User: What surface does this nanobody cover on its target, a peptidase from Desulforhabdus amnigena?

Target: MSTFWSRSIFATMQGTIWLYFTADVEHPVVELLESRLAGFFPCTVRLGEQIGLPKNAFVPSRGQYRASLVLQRLRELGPSGDFRLAIIGADLFEAGLNFVFGQADVLHRCAVISLKRLHMEYPGRPLTRGVFCHRVLTEAVHEIGHLAGLGHCPDPTCVMHFSNSLIDTDRKGPGFCKNCRSLFYKP

Starting nanobody: QVQLQESGGGLVQAGGSLRLSCAAAGRTFSILAMGWFRQAPGKEREFVGTMRLGLGTTYYADSVKGRFIISRDNAKNTVYLQMNSLKPEDTAVYYCAAADVSSRLNNEPNYWGQGTQVTVSS

In silico complex, binder last:
Amino acid sequence: MSTFWSRSIFATMQGTIWLYFTADVEHPVVELLESRLAGFFPCTVRLGEQIGLPKNAFVPSRGQYRASLVLQRLRELGPSGDFRLAIIGADLFEAGLNFVFGQADVLHRCAVISLKRLHMEYPGRPLTRGVFCHRVLTEAVHEIGHLAGLGHCPDPTCVMHFSNSLIDTDRKGPGFCKNCRSLFYKP
Amino acid sequence: QVQLQESGGGLVQAGGSLRLSCAAAGRTFSILAMGWFRQAPGKEREFVGTMRLGLGTTYYADSVKGRFIISRDNAKNTVYLQMNSLKPEDTAVYYCAAADVSSRLNNEPNYWGQGTQVTVSS
């Protein structure tokens, strides 16, 4: 267990998680996150206003938004003491990666996830509503886990495992492993 | 990918105070925690204190509790170490350290500053 940051994570993760959606996000996703995220964190979950994405974050040659620039704008939303999660329909990338499912700005208590690649299929894994919702919840919990102070976990069945592909996301699901769960231990 | 720059070290009399700064640059969005270590001549580097950036919680080594306070300036990506009631045994090089999302669930920071000297005269 890391002495650097390991002992007080649950004692202070309280308050509100504000959810922000772009116009292209369907209502069942809004309902899913509004109802389910409070089960993973000792926080109230509330809906913020609909958002647009900053034009300067879009890279036309990639057809993607740079996550760090999206986050830069997101940190200006809502109360600075609360947590903010944006859910967007557009595709995301960050330097050195072809894409990301999401990204967190821990200092400014904001994160973003993209639904774009969560709709994709691969052999042996047809898309169903259940599969899609499971993926959305998984990525949301992952990014908020970073805001709570968790790094990436080497256990491929833990929500904090880094996903290189949808296979990784489907394998891990939204649950914390025993080790990461112990870091949420309320004093 | 993250660069840490300490400042504010110097010479101070016992009982005095000093404030160190650590400015983070580069890919700062992924930083989970920032903190301080120190190394006195002939001794191993020791933990001083840390702050989890998202939650704002702090944790200190017993030897500095009540005397040292970590704070932050979110607009500048800067963490401070306010050192009060300084003692000659606080003399050391003080290093800023950070852990980002790629850190494993252990206690090793993956970024370090170059250090700043603090000398407390008796």

Model: It covers the N-terminal Phe4 and Trp5, a patch around Met13 and Phe83, and the stretches Gln103 to Arg109 and His146 to His152. All structures and binding changes here are computed predictions, not observations. Numbering is sequential, not Kabat. Swaps are in the binder, and three-letter residues are the target's unless marked otherwise.

User: What about glycine 56 to asparagine with alanine 99 to leucine?

Model: The glycine grazes Arg109, and the alanine rests on Phe4. This mutant underperforms in silico. The asparagine finds no steady partner and the leucine meets Trp5 instead, perhaps too bulky for the alanine's place.

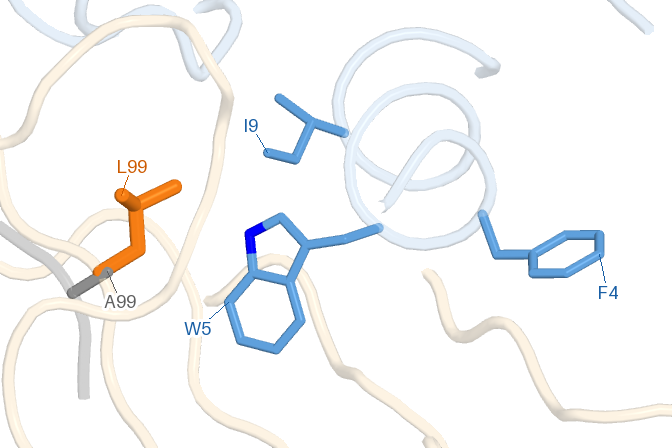
Alanine 99 to leucine near Phe4 and Trp5, with the old side chain gray, the new orange and target residues blue. The close-ups each come from a single predicted structure, whose polar contacts are dashed; only those that persist from model to model count as bonds in the text.

User: Leucine 32 to valine, with leucine 55 to phenylalanine?

Model: Leucine 32, in CDR1, lies against His146, Gly149 and Leu150; leucine 55, in CDR2, against Ile9, Met13, Phe83 and Ala148. The pair is expected to hurt badly. No reliable pose emerges, so blame is uncertain, though both sites may need leucine's shape.

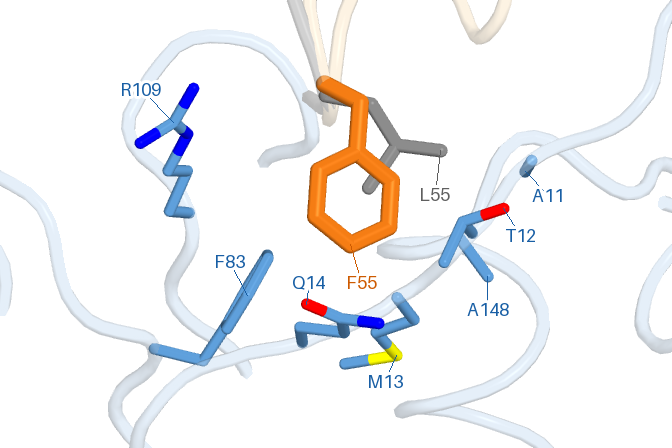
Leucine 55 to phenylalanine near Met13, Phe83 and Ala148.

User: Leucine 32 to arginine, plus glycine 54 to aspartate?

Model: The leucine covers Leu150, and the glycine's backbone hydrogen-bonds to Arg109. The modelled interaction gets far weaker, with no dependable pose. Burying charge at 32 could outweigh any attraction between aspartate and Arg109.

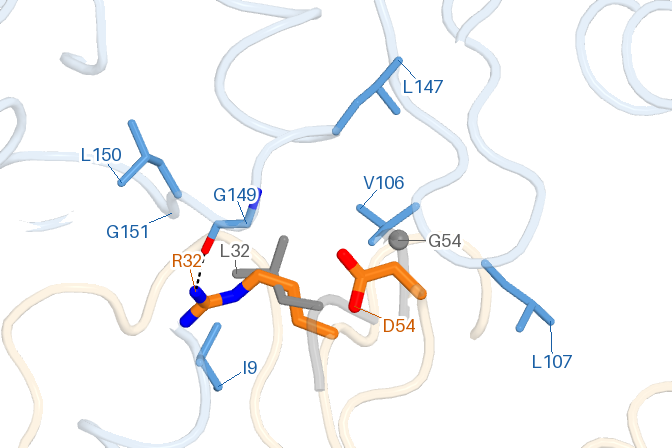
Leucine 32 to arginine and glycine 54 to aspartate, with Leu107, Gly149 and Leu150.

User: Phenylalanine 29 to leucine and tyrosine 59 to glutamine?

Model: The phenylalanine touches Ser68, Glu94, Gln103 and Asp105; the tyrosine has no steady partner. This mutant outperforms the start in silico and becomes the working design. Leucine keeps Ser68, Asp105 and a backbone bond to Val106, while glutamine brushes Ser6 and Ser8. A smaller side chain may fit 29 better, but either swap could be responsible.

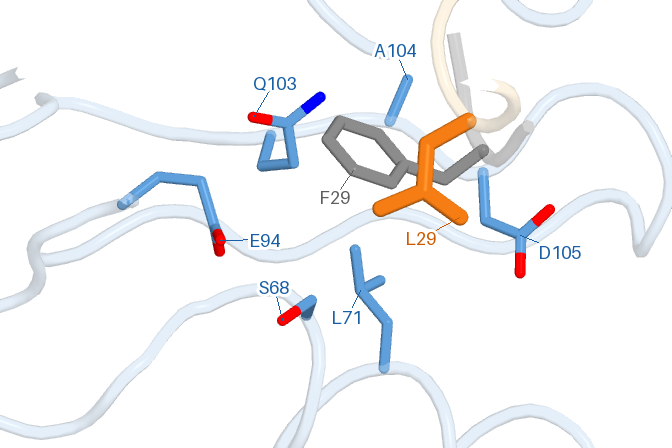
Phenylalanine 29 to leucine near Ser68, Gln103 and Asp105.

User: Threonine 50 to tryptophan, with asparagine 107 to glutamine?

Model: Both meet Trp5, the asparagine through a backbone hydrogen bond. The modelled interaction is essentially unchanged, so neither is kept. Tryptophan stays on Trp5 and glutamine bonds to Gly149's backbone instead, possibly an even trade.

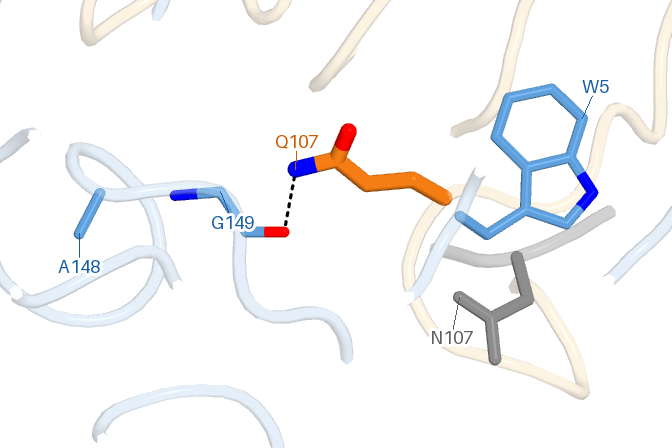
Asparagine 107 to glutamine near Trp5 and Gly149, with the old binder laid onto the new pose.

User: Valine 101 to leucine and asparagine 107 to leucine?

Model: The valine, in CDR3, sits against His146 and His152, and the asparagine bonds to Trp5. These swaps are expected to hurt. Leucine 101 keeps both histidines, but leucine 107 only skims Trp5, and the binder's bond to Val106 disappears. Those lost backbone bonds may be the cost.

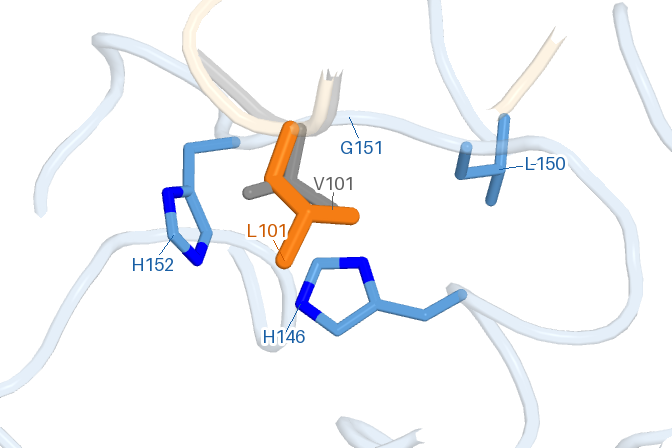
Valine 101 to leucine beside His146 and His152.

User: Alanine 33 to methionine, alanine 97 to methionine and leucine 105 to glutamine?

Model: Both alanines contact Trp5, and the leucine lightly touches Asn179 and Leu183. In silico, this mutant underperforms by a wide margin. The methionines still reach Trp5, but glutamine holds nothing steadily, and the binder shifts, losing backbone bonds to Ala95, Val106 and Trp5. Crowding around Trp5 is plausible.

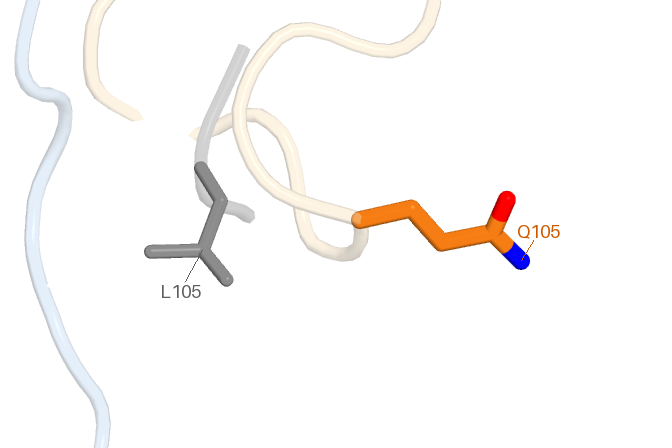
Leucine 105 to glutamine, with the old binder laid onto the new pose and no target residue near enough to draw.

User: Threonine 50 to tryptophan, threonine 57 to serine and asparagine 106 to glycine?

Model: Threonine 50 contacts Trp5, threonine 57 has no steady partner, and the asparagine leans on Ile9. The modelled interaction gets stronger, making this the working design. Tryptophan grazes Trp5, serine stays free, and glycine brushes Gly149. Binder residues Ser103 and Arg104 gain backbone bonds to Gly151, though those to Val106 and Trp5 go. Glycine's flexibility may let CDR3 settle, but its effect isn't isolated.

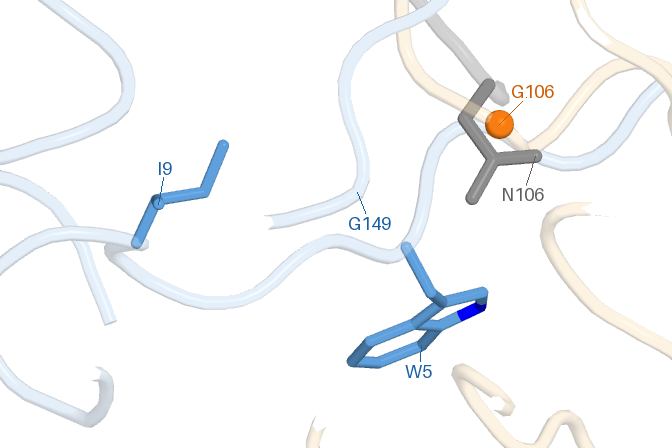
Asparagine 106 to glycine near Trp5, Ile9 and Gly149.

User: Leucine 32 to glutamate, with arginine 104 to glutamine?

Model: The leucine covers Gly149 and Leu150; the arginine bonds to Gly151 and lies along His152, Cys153 and Cys180. A much weaker interaction is predicted, without a trustworthy pose. Charge may again suit 32 poorly, and glutamine offers less reach than arginine.

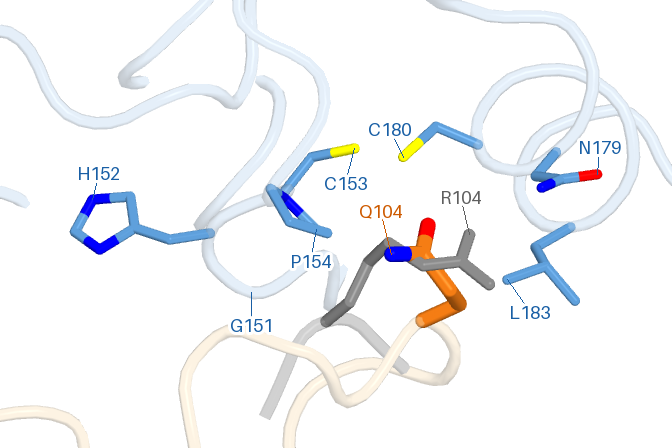
Arginine 104 to glutamine near Gly151, His152, Cys153 and Cys180.

User: Arginine 27 to lysine, leucine 53 to tyrosine and glycine 54 to arginine?

Model: In order, they brush Ala95, rest on Leu107 and bond to Arg109. Together the swaps are expected to hurt greatly. Lysine changes little, but tyrosine loses Leu107. The new arginine reaches Phe83 and Leu147 yet sits close to Arg109, which probably repels it.

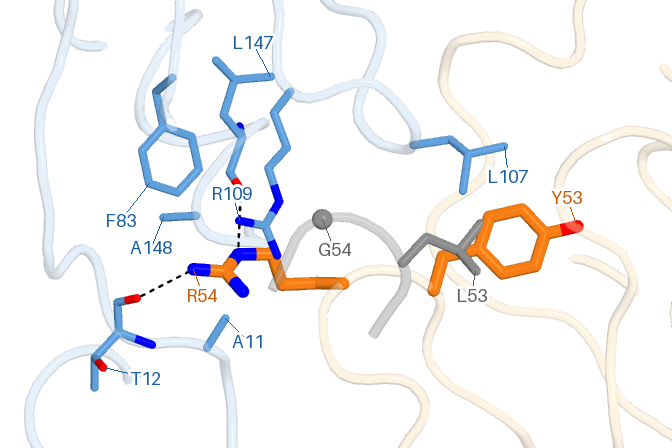
Glycine 54 to arginine and leucine 53 to tyrosine, with Phe83, Leu107 and Arg109.

User: Leucine 55 to threonine and glycine 106 to tyrosine?

Model: The leucine nestles against Thr12, Met13 and Phe83, while the glycine skims Gly149. This mutant heavily underperforms in silico. Tyrosine gains Ile9, but threonine only grazes Thr12 and Arg109, likely too short and polar for the hydrophobic patch.

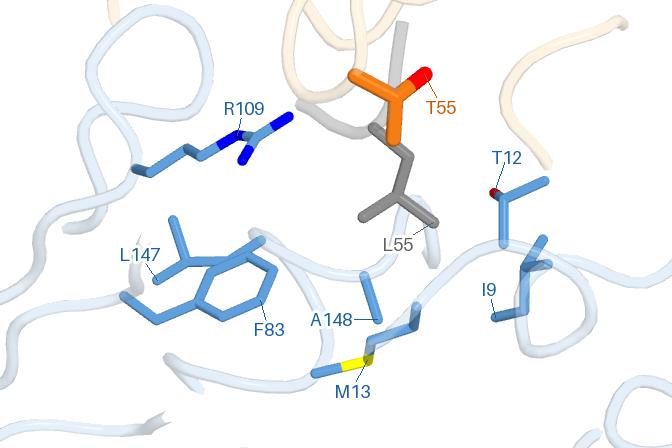
Leucine 55 to threonine near Thr12, Met13 and Phe83.

User: Leucine 53 to valine, with proline 109 to valine?

Model: The leucine touches Leu107, and the proline has no lasting contact. The pair is expected to help and joins the working design. Valine 53 meets both Val106 and Leu107, and valine 109 brushes Phe4. CDR1 adds contacts with Leu71, Leu107 and His146, suggesting a closer fit that either swap might allow.

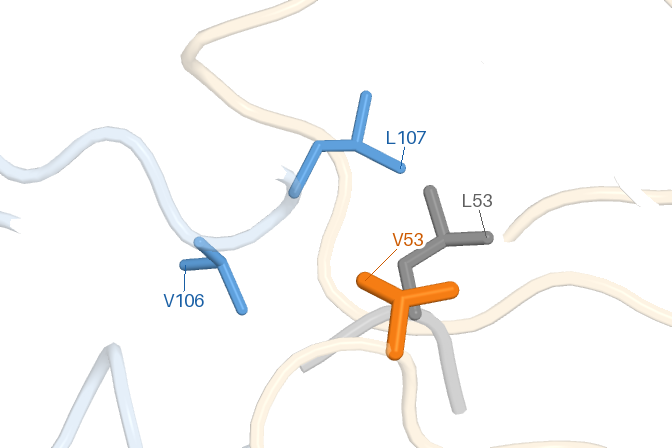
Leucine 53 to valine beside Val106 and Leu107.

User: Leucine 29 to tyrosine, glycine 54 to serine and leucine 55 to proline?

Model: Leucine 29 contacts Ser68, Leu71, Gln103 and Asp105, the glycine bonds to Arg109, and leucine 55 covers Met13, Phe83 and Ala148. The modelled interaction weakens sharply. Tyrosine trades Leu71 for Glu94 and a Val106 bond, and serine still bonds to Arg109. Proline leaves the hydrophobic patch, as threonine does, making it the likeliest cause.

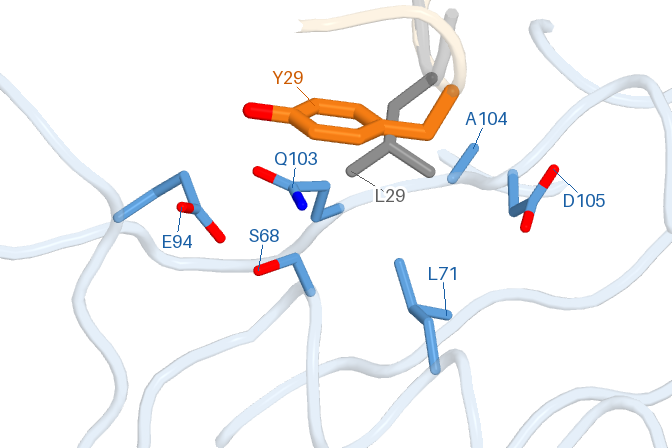
Leucine 29 to tyrosine near Ser68, Leu71, Glu94 and Asp105.

User: Leucine 29 to isoleucine and leucine 32 to serine?

Model: The first sits by Leu71 and Asp105, the second by His146 and Leu150. This mutant badly underperforms in silico, with no credible pose. Every replacement at 32 shares that result, suggesting leucine's size and greasiness matter, although each has a companion swap.

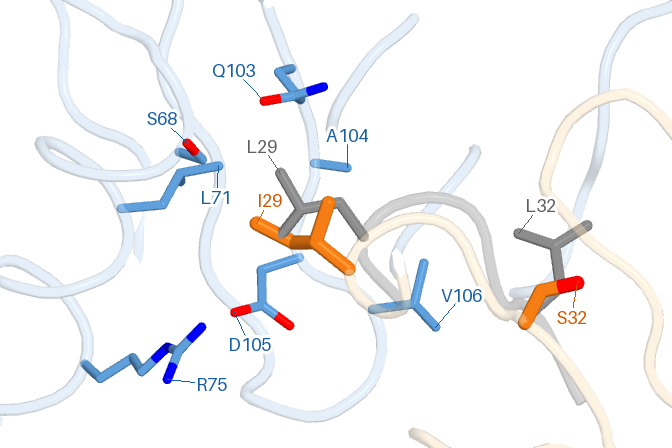
Leucine 29 to isoleucine and leucine 32 to serine, with Ser68, Leu71, Asp105 and Val106.

User: Isoleucine 31 to phenylalanine, arginine 52 to asparagine and glycine 56 to glutamate?

Model: The isoleucine rests on Leu107, the arginine bonds to Gly149's backbone and touches Leu183, and the glycine grazes Arg109. These are expected to hurt severely. Phenylalanine merely brushes Val106, asparagine turns to Ile9 and Ala148, and glutamate hardly engages Arg109. CDR1 also loses Leu71 and His146, so the fit probably loosens.

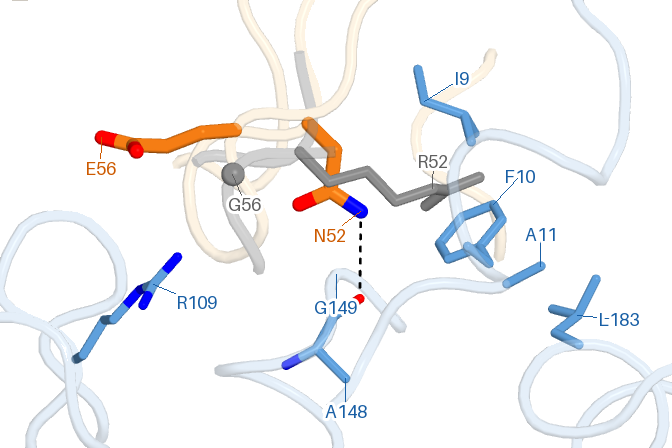
Arginine 52 to asparagine and glycine 56 to glutamate, with Ile9, Arg109, Ala148 and Gly149.

User: Which design comes out best, and what does this target want?

Model: The working design with leucine 29, tryptophan 50, valine 53, serine 57, glutamine 59, glycine 106 and valine 109 far outperforms the start in silico, with a confidently modelled interface.

Its sequence: QVQLQESGGGLVQAGGSLRLSCAAAGRTLSILAMGWFRQAPGKEREFVGWMRVGLGSTQYADSVKGRFIISRDNAKNTVYLQMNSLKPEDTAVYYCAAADVSSRLGNEVNYWGQGTQVTVSS

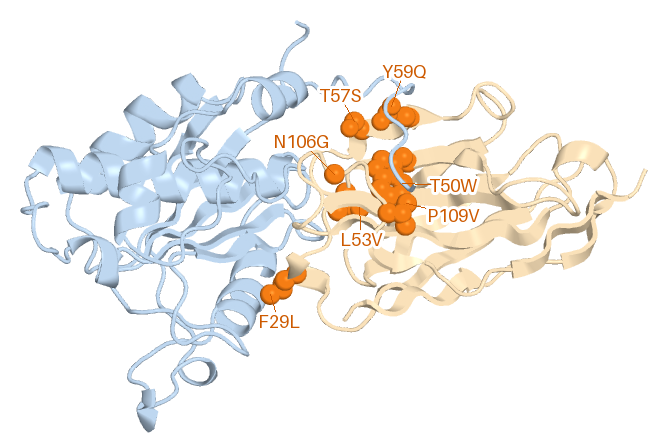
The whole final complex, with the target pale blue, the binder pale orange and side chains differing from the start as orange spheres.

Swaps come in groups, so individual preferences are inferred. The predictions favor leucine at 32 against His146 and Leu150, and at 55 against Met13 and Phe83. They also favor modest aliphatic side chains at 29 by Leu71 and at 31 and 53 by Leu107, with binder aromatics at 37, 47 and 50 around Phe4. Arginine 52, glycine 54, valine 101, serine 103 and arginine 104 supply hydrogen bonds to Gly149, Arg109, His152 and Gly151, perhaps aided by a flexible glycine 106. They disfavor replacing leucine 32 or 55, putting charge at 54, and enlarging the binder's alanines near Trp5.